Mutations in a nanobody designed against Cyanidium caldarium HisH

The target was HisH, the glutaminase subunit of imidazole glycerol phosphate synthase, from Cyanidium caldarium. Its site comprised strands bearing aromatic, aliphatic and lysine side chains, together with an adjoining loop that presented an arginine and a phenylalanine. All structures and binding outcomes were computed from modelled interfaces rather than measured.

Target sequence: MKNIGIINCGMGNLHSVSNAISNIGFNPVIINASKDLVSFACSALVLPGVGSFDLAIDRLEKKNLIEPVKLWIQEDRPFVGICLGLQLLFEGSDEGSKPGLKIFNGYVSQFKHSLVKKVPHMGWNKLYFNRFNTIDNLVPHYFHYDLQPWAYFVHSYYIEPKDCYTFNTTSLTFYGKQKIVSSISYNNILATQFHPEKSGLFGLFILKRFLSSY

Starting nanobody: EVQLVESGGGLVQAGGSLRLFCAASGFTFSSYVMAWLRQAPGKRREWVAMINTGGETDYADSVKDRFTISRDNAKNTVSLQMNSLKPEDTAIYFCAAEVWYTGSYIYTDYWGQGTQVTVSS

This is the structural model for those sequences.
């Protein structure tokens, strides 16, 4: 049974993420310091999160986890970002003033009232896939049931990547008139704006297929 | 400005063949997944064939083994060889870039004006 490290940004969804990881056949371990990565011999790392962009960055700094997480990704080791964990991979956010991890070029923007009527974007919404991308390969069994894939969203900010190449964009979602990049993949990174741990069998399937590939 | 211009459509008898061409401009062609879509009268637009940047292909079940998509990154063109044509292949055929789908529903920002293919019995 492989150990999957779940980074503790001091957020309440650690329980839901831990349960999802257990349900798909892996051993969830909580990462509070860089030594935990070594002690547990983690095979993959999950950066979950809800709440404030700046607070999450501050907590990672306090725990001395900023550089270990960047190194993990630089070494092309399996990594999953969930909701705020996706946003932290970018340069910064309208939500705050602290720089993100700067793994990807782009910024995190606030929803515009002219394009959406209700903030946060909360609830189930559809995913649109592009053929031949990483997420599409993770969901072939889902199409056997002739179902539109739906996922659970709860967020007030969304990513705007600088690159127009689809290699980094694995799904889109539409909320009001706003087009949202709802998941990205690059090398051994999978990151989602939705919560796979709260997205039923679809979310568990994505996590299982991704984590089983390592 | 992104432009996709289709050509090669026409009238053909059942069992015949046609080759469609798409000329692309206004974007980095080699970086995009390309596709052929079609729309029959009174029907929803559906995808027909797709080809990724590395040359891997996929086809709708209805055209598999009869149609072949290919691309030429040096000329910024995509083609669709259509063999063993049937009356149900009658449609306007569109060249598209970056097709997104959910179930049978299709979204793309980039598609051409289309070229008519008519297959007579």
């Amino acid at each position: 049974m492989k150990n999957i490290g779940i980074i503790n940004c001091g957020m309440g969804n650690l329980h839901s993420v831990s349960n999802a990881i257990s349900n798909i056949g892996f051993n969830p371990v909580i990462i509070n310091a860089s030594k935990d990565l070594v002690s547990f011999a983690c095979s993959a790392l999950v950066l979950p999160g809800v709440g404030s962009f700046d607070l999450a960055i501050d907590r990672l700094e306090k725990k001395n986890l900023i550089e270990p997480v960047k190194l993990w990704i630089q070494e092309d080791r399996p990594f999953v970002g969930i909701c705020l964990g996706l946003q932290l991979l970018f340069e910064g956010s309208d939500e705050g003033s602290k720089p993100g991890l700067k793994i990807f070029n782009g910024y995190v923007s606030q929803f515009k009232h002219s394009l959406v009527k209700k903030v946060p974007h909360m609830g189930w919404n559809k995913l649109y896939f592009n053929r031949f991308n990483t997420i599409d390969n993770l969901v072939p069994h889902y199409f056997h049931y002739d179902l539109q894939p739906w996922a659970y969203f709860v967020h007030s900010y969304y990513i705007e990547p600088k690159d127009c190449y689809t290699f980094n964009t694995t799904s889109l979602t539409f909320y009001g008139k706003q087009k949202i990049v709802s998941s990205i993949s690059y090398n051994n990174i999978l990151a989602t704006q939705f919560h796979p741990e709260k997205s039923g069998l679809f979310g568990l399937f994505i996590l299982k297929r991704f984590l089983s590939s390592y | 400005e992104v432009q996709l211009v289709e050509s090669g459509g026409g009238l053909v008898q059942a069992g015949g063949s046609l080759r469609l061409f798409c000329a692309a401009s206004g974007f980095t062609f080699s970086s995009y997944v390309m596709a052929w879509l079609r729309q029959a009268p009174g029907k929803r637009r559906e995808w027909v064939a797709m080809i990724n940047t590395g040359g891997e292909t996929d086809y709708a079940d209805s055209v598999k083994d009869r149609f072949t998509i290919s691309r030429d990154n040096a000329k910024n063109t995509v083609s669709l060889q259509m063999n063993s044509l049937k009356p149900e292949d009658t449609a306007i055929y569109f060249c598209a870039a970056e097709v997104w789908y959910t179930g049978s529903y299709i979204y793309t920002d980039y598609w051409g004006q289309g070229t008519q293919v008519t297959v007579s019995s």

Residues were numbered sequentially along each chain, not by an antibody scheme. In the starting model, the binder's CDR3 lay along the strands, with Trp100 against target residues 128–130 and 169–172. Binder Trp47, Met50, Asn52 and Asp58 gathered around the target loop at Arg131 and Phe132. Each variant was compared with its parent, the best design up to that point.

The variant carrying E98Q, V99L, W100H and D109W was less likely to bind, by the model, and was dropped. In the parent, binder Val99 had made a backbone hydrogen bond to target Asn130, which binder Glu98 only grazed, and binder Asp109 had formed a salt bridge with target Lys179. The variant could not be placed reliably. Losing that charge pair or the broad ring of Trp100 may have contributed.

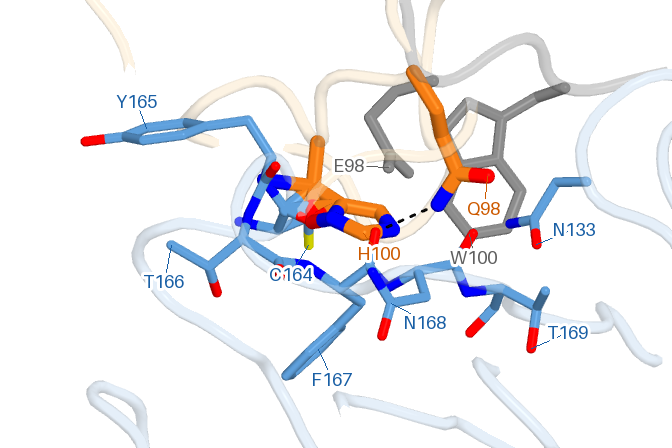
W100H and E98Q are shown near target Asn133, Tyr165 and Thr169, with the parent overlaid on the variant's pose, old side chains gray, new ones orange and target residues blue. In every panel, a dashed line is a polar contact in that particular model; the text follows the consensus of the predictions, so the two can differ.

Combining D58Y, E98S, W100Q, Y101V and T102N was predicted to impair binding, so the starting design remained the parent. Binder Asp58 had paired with target Arg131, while binder Tyr101 and Thr102 had hydrogen-bonded to the backbone of target Phe129 and Leu127, respectively. No dependable pose emerged, plausibly because a salt bridge and two aromatic side chains at the centre of the interface were removed together.

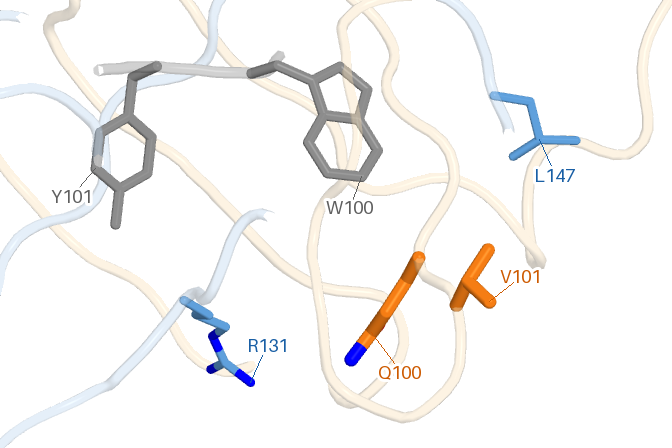
W100Q and Y101V are shown with target Arg131 and Leu147, with the parent overlaid on the variant's pose.

The mutations Y32H, V33F, Y101F, S104N and I106F were together predicted to be beneficial, and this variant became the parent. In CDR1, Phe33 reached target Asn130 as well as Phe132, the valine's only partner. Binder Phe101 kept the backbone hydrogen bond with target Phe129 and the packing against Arg131, but lacked the tyrosine's hydrogen bond to target Asp136. Binder His32 and Phe106 made no persistent contact, and Asn104 just brushed target Tyr145.

Elsewhere, binder Glu56 gained contact with target Phe132, while binder Ser31, Val99 and Trp100 lost their respective interactions with target Tyr165, Asn130 and Thr170. The larger ring at position 33 may have filled space beside the target loop, although no mutation was tested separately.

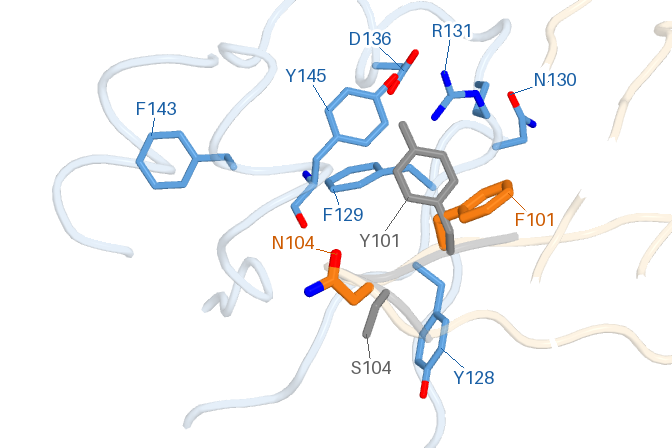
Y101F and S104N are shown with target Phe129, Arg131, Asp136 and Tyr145.

N104K alone was predicted to be neutral and was not retained. This CDR3 position exchanged a glancing contact with target Tyr145 for an equally faint one with Asp146, apparently too loose for the opposite charges to matter.

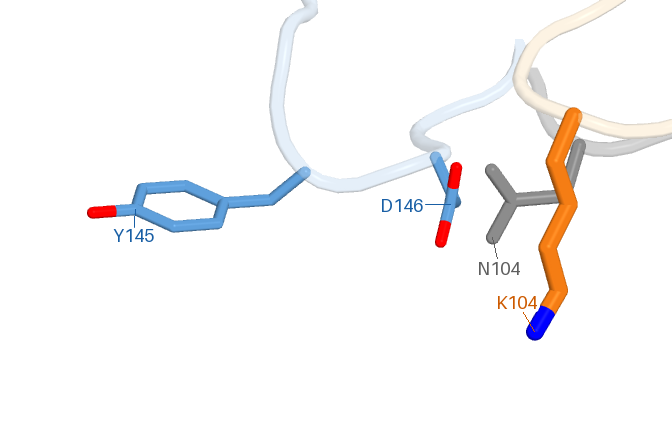
N104K is shown beside target Tyr145 and Asp146.

With F33Q and Y107L, the nanobody was far less likely to bind, by the model, and the parent was kept. Binder Phe33 had rested on the target loop, and Tyr107 in CDR3 had lain against target Tyr128 and Phe174. The variant's placement was uncertain. Polar glutamine and branched leucine probably substituted poorly for flat rings on these partly aromatic surfaces, though either mutation could have dominated.

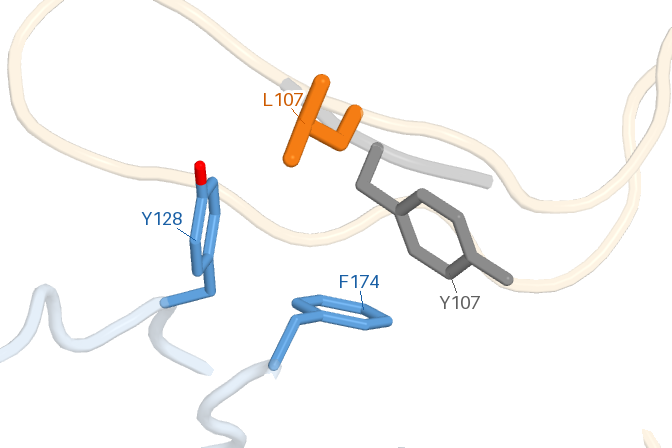
Y107L is shown with target Tyr128 and Phe174.

E56Y, N104K and Y105E were jointly predicted to improve binding and were carried forward. Binder position 105 traded packing against target Gln148 for a salt bridge with Lys126. Binder Lys104 settled against target Asp146, and binder Tyr107 gained contact with target Lys179. In CDR2, Tyr56 touched target Phe132 less than the glutamate had. Since N104K alone had been neutral, the gain presumably required at least one of the other mutations.

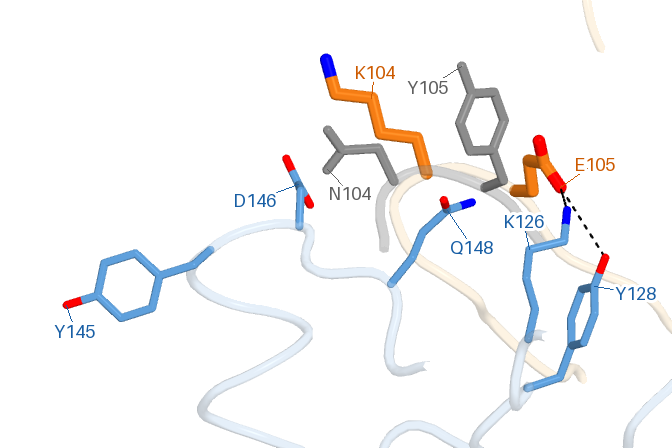
Y105E and N104K are shown with target Lys126, Asp146 and Gln148.

Pairing S31D with K104S left predicted binding about the same, and the parent stood. Asp31 in CDR1 met target Tyr165, where the serine had made no lasting contact. Binder Ser104 gave up the lysine's packing against target Asp146 and only skimmed Tyr145. These changes may have been minor or may have cancelled.

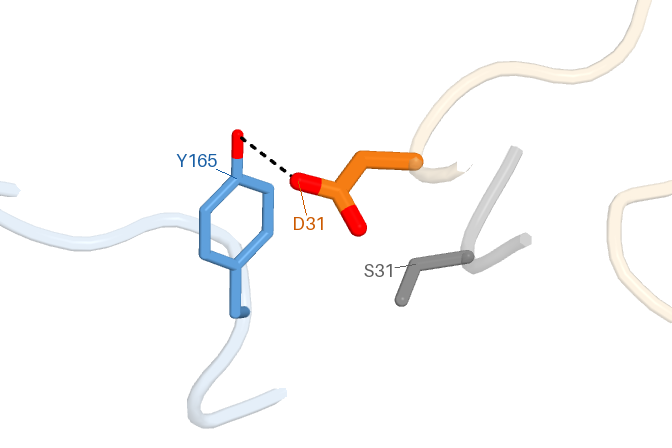
S31D is shown beside target Tyr165.

The combination of Y56V, D58Q and V99M was predicted to be neutral and was set aside. Binder Val56 lay against target Phe132, while Met99 made only marginal contacts. Binder Gln58 replaced the salt bridge to target Arg131 with packing and a hydrogen bond to its backbone. Binder Thr28, Ser31 and His32 also engaged target Tyr165. The charge at position 58 thus seemed replaceable, at least alongside these new contacts.

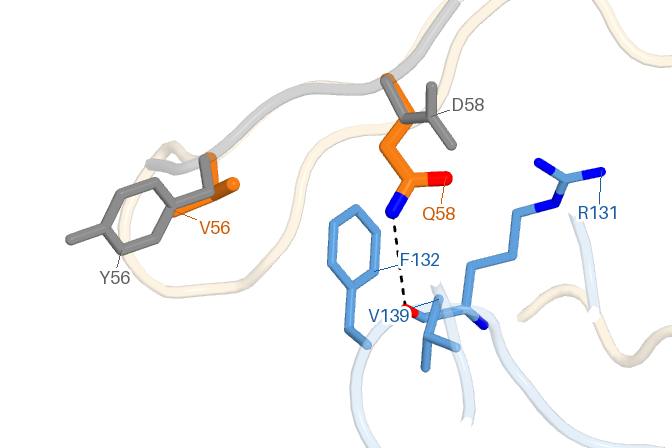
D58Q and Y56V are shown with target Arg131, Phe132 and Val139.

Introducing D58L, V99E and W100T was predicted to be strongly deleterious, and the variant was discarded. The model found no trustworthy arrangement of the complex. Threonine probably could not cover the surface that binder Trp100 had spanned, including target Tyr128 and Leu172. Binder Leu58 also lacked a polar group for target Arg131, and Glu99 added a charge beside the central contacts, so the cause remained unresolved.

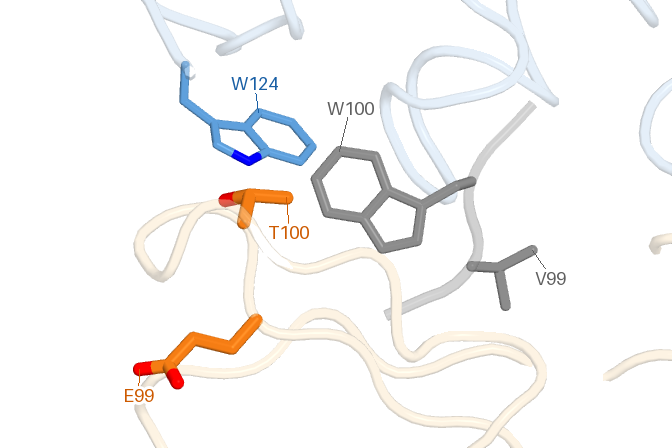
W100T and V99E are shown with target Trp124, with the parent overlaid on the variant's pose.

The variant with Y56E, A97T and E105D was more likely to bind, by the model, and became the parent. The restored binder Glu56 again packed against target Phe132, whereas Thr97, like the alanine before it, had no stable target contact. The shorter binder Asp105 lost the salt bridge to target Lys126 and only grazed Gln148. These contacts did not readily explain the gain.

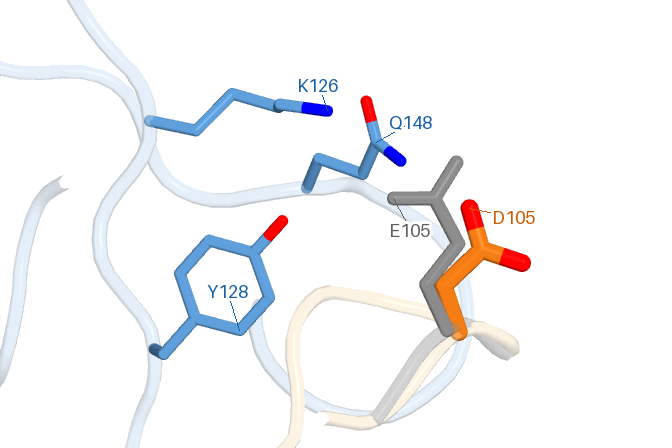
E105D is shown with target Lys126, Tyr128 and Gln148.

S31D, K104S and D105E together made little difference to predicted binding and were not adopted. Binder Asp31 sat more closely against target Tyr165, and binder Glu105 recovered the salt bridge with target Lys126. Neither lysine nor serine at position 104 held a contact with the target.

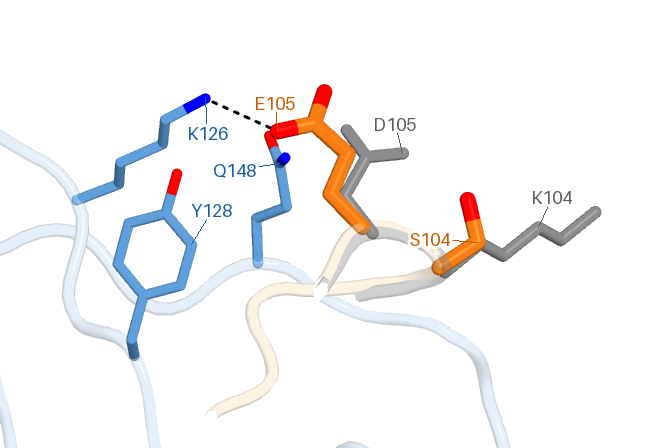
D105E and K104S are shown with target Lys126, Tyr128 and Gln148.

A related variant, with S31D, K104D and D105E, was predicted to be neutral, leaving the parent in place. The same contacts with target Tyr165 and Lys126 appeared. Reversing the charge at binder position 104 was tolerated, probably because neither side chain consistently reached the target.

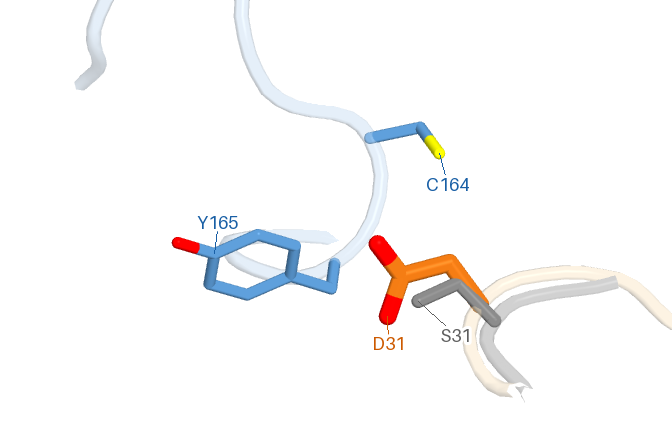
S31D is shown with target Cys164 and Tyr165.

N52Y, T102S and Y107S were together predicted to impair binding severely and were rejected. In the parent, binder Asn52 had contacted target Phe132, Thr102 had lain on target Tyr128, and Tyr107 had covered target Tyr128, Phe174 and Lys179. No reliable pose was obtained. The two serines may have stripped packing from around Tyr128, and the bulky Tyr52 may have crowded the target loop.

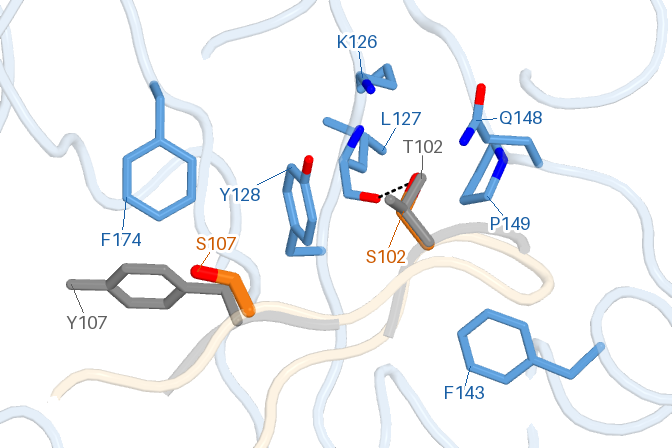
T102S and Y107S are shown with target Leu127, Tyr128 and Phe174.

S31D with D105E left the nanobody about as likely to bind, by the model, and the parent was retained. Light contacts again gave way to packing against target Tyr165 and a salt bridge with target Lys126. With binder Lys104 unchanged, this suggested that the two added interactions brought little net benefit.

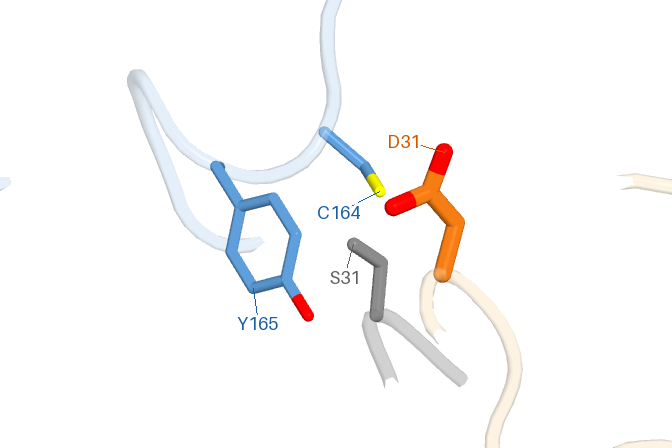
S31D is shown next to target Cys164 and Tyr165.

The best design overall was the variant produced by Y56E, A97T and E105D. It differed from the start by Y32H, V33F, A97T, Y101F, S104K, Y105D and I106F. By the model, it was far more likely to bind than the starting nanobody, although confidence in its interface was moderate.

Final nanobody: EVQLVESGGGLVQAGGSLRLFCAASGFTFSSHFMAWLRQAPGKRREWVAMINTGGETDYADSVKDRFTISRDNAKNTVSLQMNSLKPEDTAIYFCATEVWFTGKDFYTDYWGQGTQVTVSS

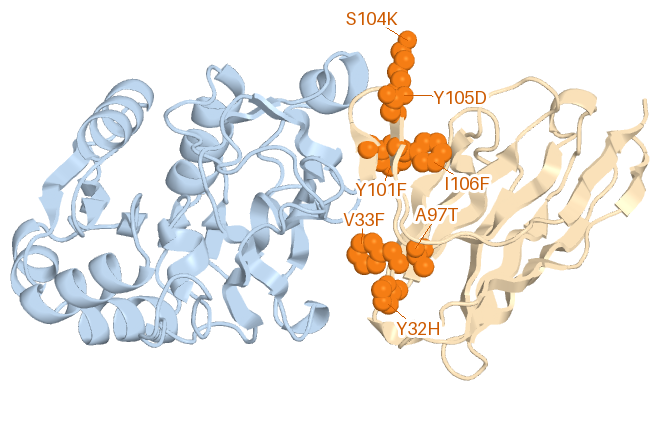
The final complex is shown with the target pale blue, the binder pale orange and side chains differing from the start as orange spheres.

Overall, the predictions favored an aromatic CDR3 laid along the target strands. Binder Trp100 covered the surface around target Tyr128 and Leu172, and binder Tyr107 lay against target Tyr128 and Phe174. Binder Phe101 and Thr102 hydrogen-bonded to the target backbone, Val99 made a backbone hydrogen bond to target Asn130, and the acidic Asp109 paired with target Lys179. Around target Arg131 and Phe132, the favored binder offered the hydrophobic Phe33, Trp47 and Met50, supported by Asn52, Glu56 and an acidic or polar residue at position 58.

Binder positions 31, 104 and 105 tolerated several side chains, and extra contacts there did not reliably improve predicted binding. The predictions argued most consistently against shrinking Trp100 or Tyr107, and also against a polar replacement for Phe33, although each of these changes was tested only alongside other mutations.